Researcher: How does this 86-residue minibinder sit on its target, a PilZ domain-containing protein from Novosphingobium?

Target: MNRPFLQRRSRRQPVSLAAQCRTANGLRDQGEISDITAEGCCLRVTGLFFRVGMRLVIRPQGLEGLTGIVRWVSGNCAGVEFDCPLYTPVVDHLVRLHATFTPEWRAVG

Starting design: MSEEEEEEERFMRQLLMILREMRRRARERGISEEAVELAREYLEELREDPSEENARRLLRKYLRRIRRGGDELVRYFLRSIAAAVR

Predicted complex (target, then binder):
């Protein structure tokens, strides 16, 4: 069924992916997802203050709104766990479409 | 609708959204409109019969039609989907 636990942790991929977020009480902000997996992401914002246990709707550029819960806060980032995992090919391609730099894995000279 | 059917529909919707994003960024990524349209056709045919056998058959069918070099992101998209079908 699934691969060893260590492979899932190594699947975190850096990205610069614009996202809108909204809190349960309707506050909105523009943010950036800085890494993403099928199960969650690290979200940065400038105007909202996050608390552990807060519920969010996150809409990454090019994707539907994703519901999730803040699991940790560190500096200007919040770690968000999605309620329903993303399909793995979707995560892979969001990263490829929105890479933060020209990584070696782009395979162009 | 069963939970499995809901999950399949959610994944298909997500895949179609990624394809729309590919089309939006096609000029800057060097992706041909033809390749994006072929990928859409692949997804539609796969949706009709999402078996592993059909996914592999469709992959071979469509990879022959999608050029190498310029459209590698689209070719990878199709391979990723076929590998995820069980």
């Amino acid at each position: 069924m699934n691969r060893p636990f260590l492979q899932r942790r190594s699947r975190r991929q850096p990205v610069s992916l614009a996202a809108q977020c909204r809190t349960a009480n309707g506050l909105r902000d523009q943010g950036e997802i800085s890494d993403i997996t099928a199960e969650g992401c690290c979200l940065r914002v400038t105007g909202l203050f996050f608390r552990v246990g807060m519920r969010l709707v996150i809409r990454p550029q090019g994707l539907e709104g994703l519901t999730g819960i803040v699991r940790w806060v560190s500096g200007n980032c919040a770690g968000v766990e999605f309620d329903c995992p993303l399909y793995t090919p979707v995560v892979d391609h969001l990263v490829r479409l929105h890479a933060t730099f020209t990584p070696e894995w782009r395979a162009v000279g | 609708m069963s939970e499995e059917e809901e999950e399949e529909e959610r994944f298909m919707r997500q895949l179609l959204m990624i394809l729309r994003e590919m089309r939006r960024r096609a000029r800057e990524r060097g992706i041909s409109e033809e390749a994006v349209e072929l990928a859409r056709e692949y997804l539609e045919e796969l949706r009709e019969d999402p078996s592993e056998e059909n996914a592999r058959r469709l992959l071979r069918k469509y990879l022959r039609r999608i050029r190498r070099g310029g459209d590698e992101l689209v070719r990878y998209f199709l391979r990723s989907i076929a590998a995820a079908v069980r």

Modeller: All structures and binding outcomes here are computed, not measured. The binder's helix 1 lays F11 and L15 against the target's Y87, M17 against L63 and E64, I18 against V90 and L94, and M22 against H93 and L97. Binder R13 forms a salt bridge with target E64. From helix 4, L73, Y76, F77, S80 and A84 line the target from Y87 to L97. This design is our first template, the best so far, on which each mutant is built.

Researcher: Is the mutant with L73G and A84S a better binder than the template?

Modeller: No, it is predicted to be far poorer, with no reliable pose. L73 rests on the target's R96 and L97, and A84 on Y87 and P89. Glycine removes a side chain and can loosen a helix, while serine adds polarity. Either could be responsible.

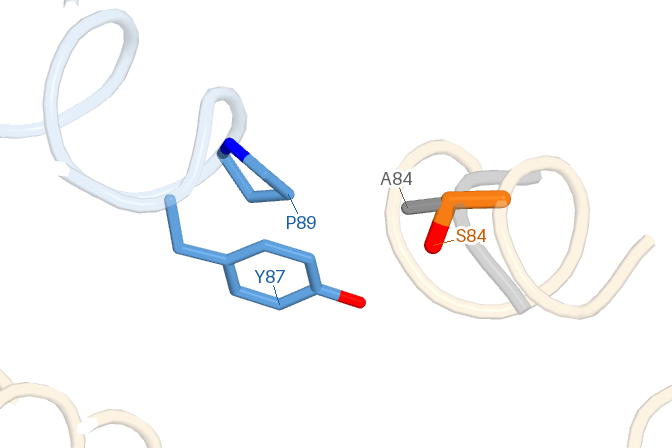
A84S beside target Y87 and P89, with the mutant overlaid on the template's pose, the old side chain gray, the new orange and target residues blue. In every panel, a dashed line is a polar contact in that particular model; the text counts only contacts that most of the models share.

Researcher: Does binding get worse or better with Q14M and E21Y?

Modeller: Worse, the prediction says. M14 still lies against the target's L86 and V90 but cannot make glutamine's hydrogen bond to the Y87 backbone. Y21 keeps a hydrogen bond to target H98. The missing backbone bond is a plausible cause, though the mutations aren't separated.

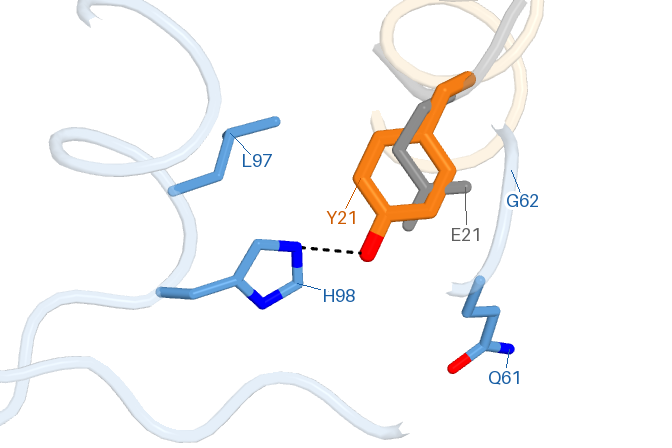
E21Y with target Q61, G62, L97 and H98.

Researcher: Does R25W bind more tightly than the template?

Modeller: No, predicted binding is weaker. Tryptophan still touches the target's L97 and H98 but loses arginine's hydrogen bond to the L97 backbone, which may matter more here than added bulk.

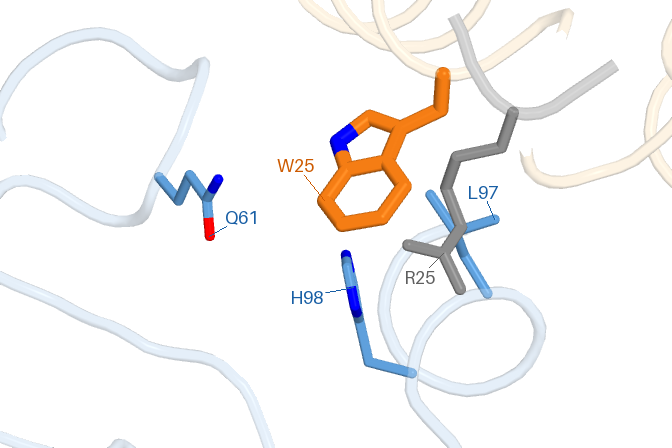
R25W with target Q61, L97 and H98.

Researcher: Does I18R hurt binding?

Modeller: Yes, badly, in the prediction, and no dependable pose emerges. I18 nestles against the target's V90 and L94, a hydrophobic patch where burying a charge is probably costly.

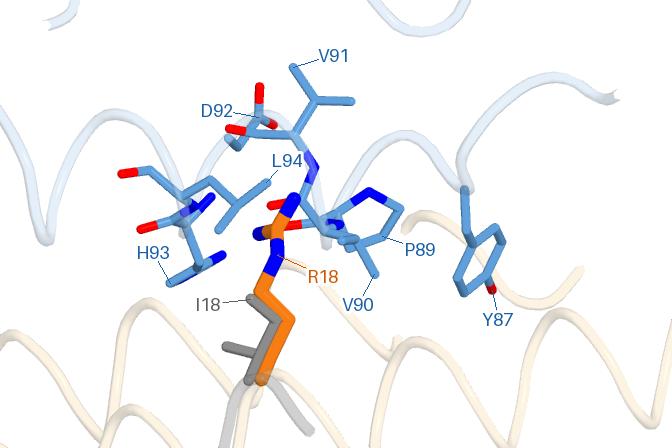
I18R overlaid on the template's pose, near target V90, H93 and L94.

Researcher: Is the F11R version a better binder?

Modeller: Yes, it is predicted to be better, and it becomes the template. Both side chains lie against the target's Y87. Arginine can stack on an aromatic ring while tolerating water, which may suit this spot, but the contacts alone don't explain the gain.

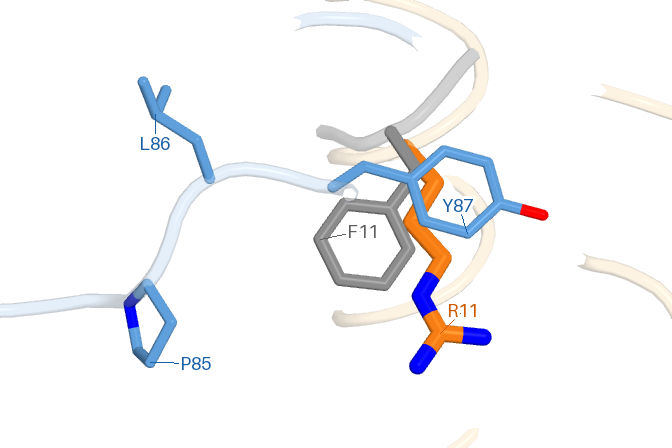
F11R with target P85, L86 and Y87.

Researcher: Which way does binding go with Q14V and S80H?

Modeller: Much worse, most likely, as the modelled pose becomes uncertain. Valine cannot keep Q14's hydrogen bond to the target's Y87 backbone, and histidine may crowd target P89 where serine fits. Their effects can't be told apart.

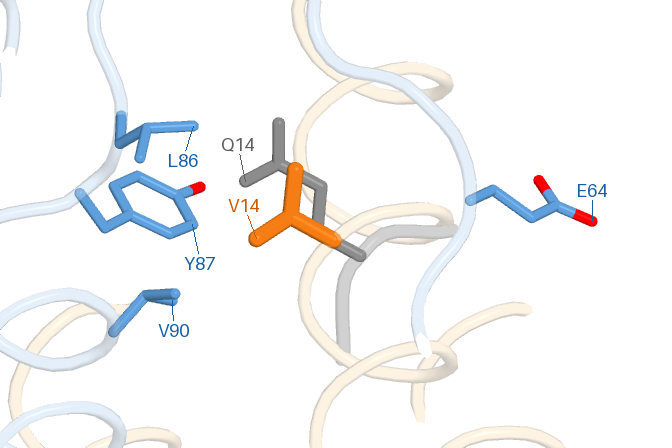
Q14V with target E64, L86, Y87 and V90.

Researcher: Do R11L and L15F give tighter binding?

Modeller: No, it is predicted to be much weaker. L11 stays on the target's Y87, but F15 shifts from Y87 to V90, and the binder's I81 and A84 come off target P89. The larger ring may disturb the fit, though R11L could also be to blame.

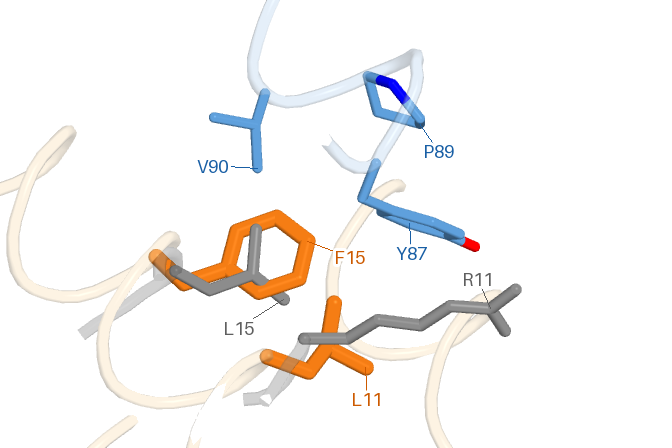
L15F and R11L with target Y87, P89 and V90.

Researcher: Does L15E harm binding?

Modeller: Yes, the predicted loss is large, and the binder finds no convincing placement. Leucine covers the target's Y87, and a carboxylate there would probably shed water without gaining a charged partner.

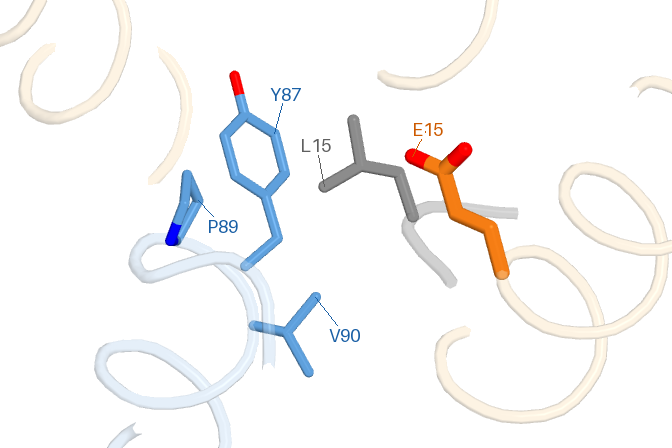
L15E overlaid on the template's pose, near target Y87, P89 and V90.

Researcher: Is F77K an improvement on the template?

Modeller: No, it is predicted to be far poorer, without a settled pose. F77 leans on the target's H93, and lysine likely brings charge to a spot that prefers a nonpolar side chain.

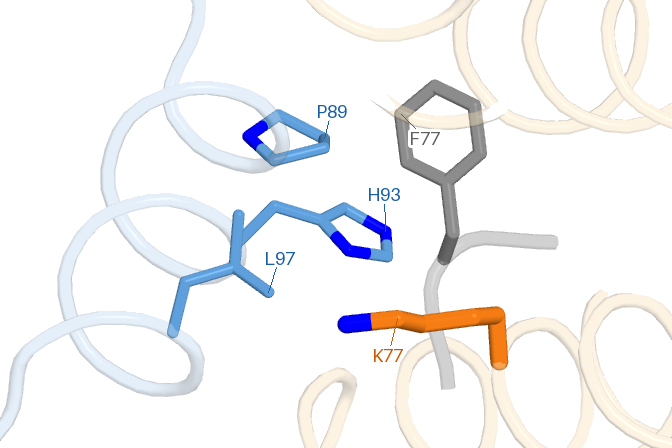
F77K with target P89, H93 and L97.

Researcher: Is binding worse or better with R10L and F77Y?

Modeller: Worse, by the prediction. L10 gives up arginine's hydrogen bond to the target's P85 backbone and only grazes C84. Y77 keeps target H93 and also reaches P89. The lost bond or the added hydroxyl could account for the drop.

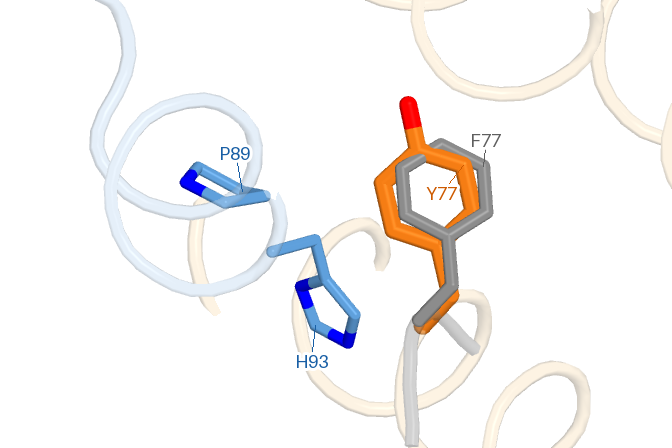
F77Y with target P89 and H93.

Researcher: Does the mutant with R29W and L73E bind more tightly?

Modeller: Yes, it is predicted to, and both mutations enter the template. R29 touches the target's L97, whereas W29 spreads over R96, L97 and R106. L73 rests on target H93 and R96, whereas E73 forms a salt bridge with R96 and touches W105. Removing a positive charge and adding a negative one plausibly suits this arginine-bearing patch, but neither mutation can be credited alone.

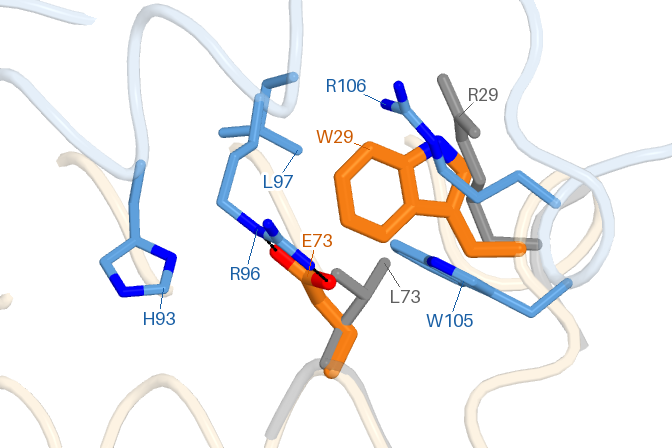
R29W and L73E with target H93, R96, L97, W105 and R106, the old binder overlaid on the new pose.

Researcher: Do R11L and M17E hurt?

Modeller: Yes, predicted binding falls sharply. L11 still meets the target's Y87. M17 covers target L63 and E64, while E17 leaves L63 and, despite a hydrogen bond to the E64 backbone, brings like charges together. Binder R13 also loses its salt bridge to E64. Repulsion is a reasonable suspect, alongside R11L.

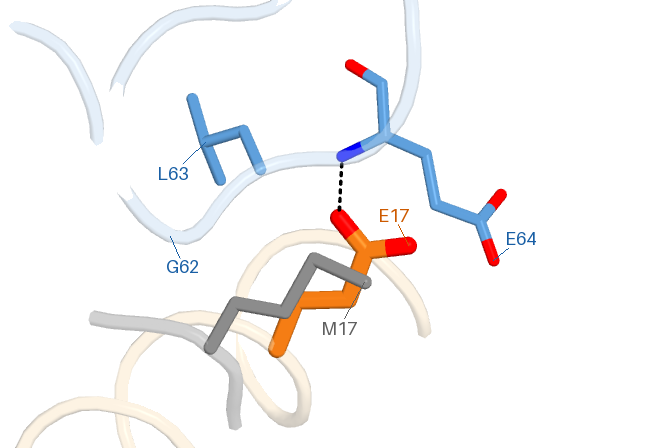
M17E with target G62, L63 and E64.

Researcher: Is the version with E28Q and I81V a better binder?

Modeller: No, it is predicted to be on par, so the template stays. E28 only brushes the target's R106 and V108, and Q28 has no lasting contact. Isoleucine and valine at 81 both just skim target Y87 and P89, so probably little is at stake.

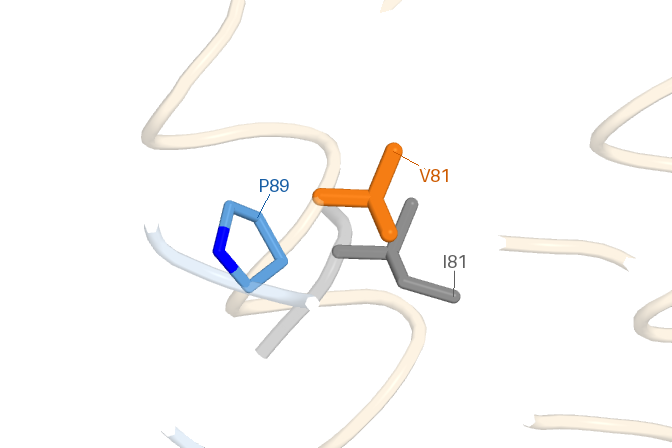
I81V with target P89.

Researcher: Does binding get worse or better with R11L and W29N?

Modeller: Far worse, in the model. L11 remains on the target's Y87, but the short asparagine gives up tryptophan's hold on R96, L97 and R106. That loss may matter, yet every mutant carrying R11L fares badly, so leucine could be a shared cause.

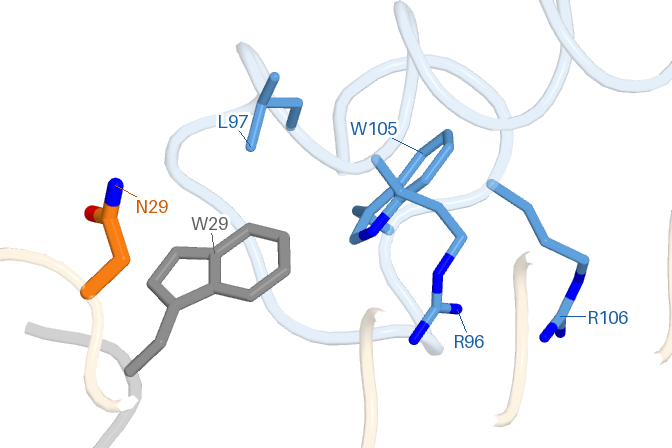
W29N with target R96, L97, W105 and R106.

Researcher: Do I81R and A84R tighten binding?

Modeller: No, it is expected to be much weaker, with no trustworthy pose. A84 sits against the target's Y87 and P89, with I81 at their fringe. Long, charged side chains probably don't fit that close approach.

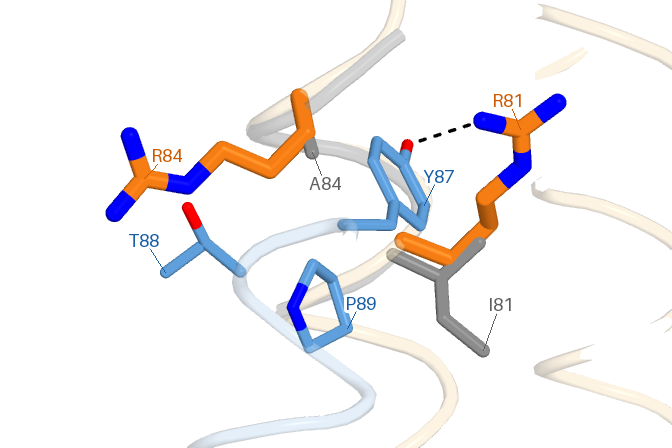
A84R and I81R with target Y87, T88 and P89.

Researcher: Do R11H and F77L hurt binding?

Modeller: No, they are predicted to help, and both are carried forward. H11 keeps the contact with the target's Y87, while L77 only skims P89 and H93, easing off phenylalanine's contact with H93. Binder Q14 regains its hydrogen bond to the Y87 backbone and E73 settles against target R96 and L97, though some other contacts go. The helices may seat better, but which mutation helps is unresolved.

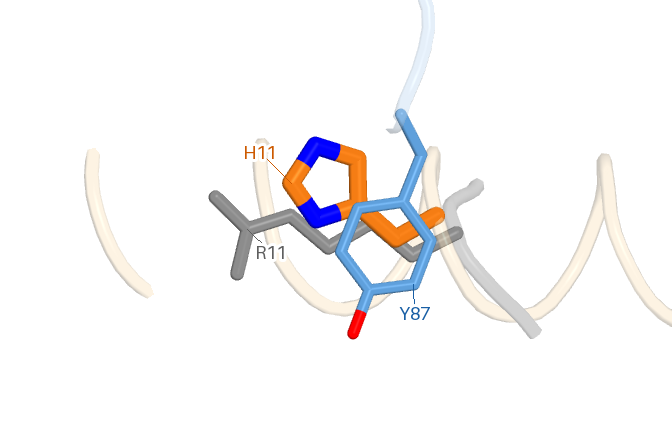
R11H with target Y87.

Researcher: Is H11V a better binder than the template?

Modeller: No, it is predicted to be poorer. Both residues touch the target's Y87, so the contacts don't explain it. Valine may miss the flat, polar group that histidine and arginine share.

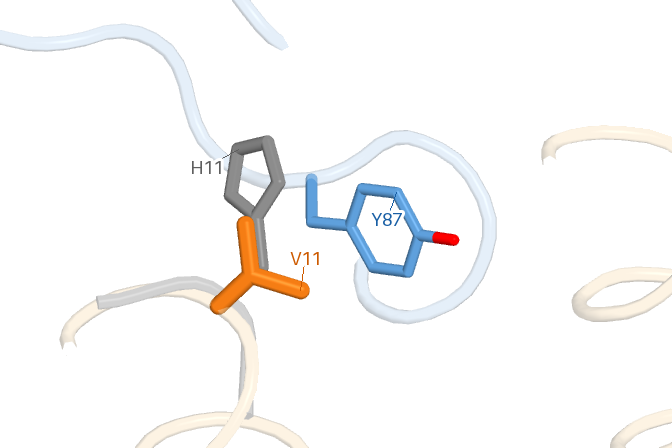
H11V with target Y87.

Researcher: Which design comes out best overall?

Modeller: The one carrying F11H, R29W, L73E and F77L. It has a confidently modelled interface and is predicted to bind far better than the start.

Final design: MSEEEEEEERHMRQLLMILREMRRRAREWGISEEAVELAREYLEELREDPSEENARRLLRKYLRRIRRGGDEEVRYLLRSIAAAVR

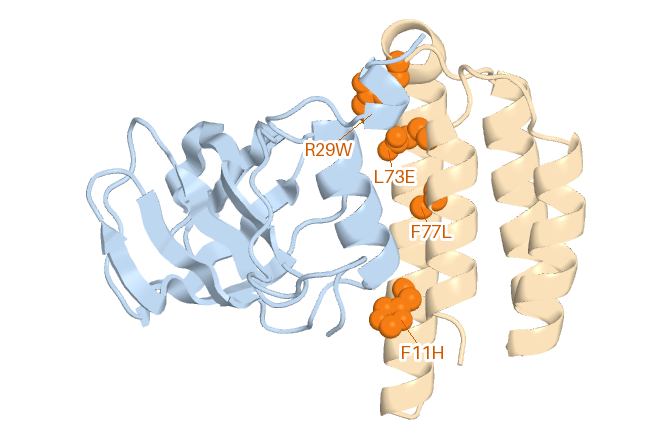
The final complex, target pale blue and binder pale orange, with side chains that differ from the start as orange spheres.

Researcher: What does this target want from a binder?

Modeller: The predictions favor a nonpolar core, with binder L15, M17 and I18 over the target's L63, Y87 and V90, and small residues at 80 and 84 beside target P89. Around it they favor histidine or arginine at 11 against target Y87, Q14 bonding to that residue's backbone, and R13 paired with target E64. At the other end they favor W29 on target L97 together with E73 at R96, and they accept leucine at 77.

They argue against the charges tried at binder positions 15, 18 and 77, and against valine at 11 or tryptophan at 25. On the less certain evidence of paired mutations, they also discourage leucine at 11, an acid facing target E64, glycine at 73 and bulky residues crowding target P89.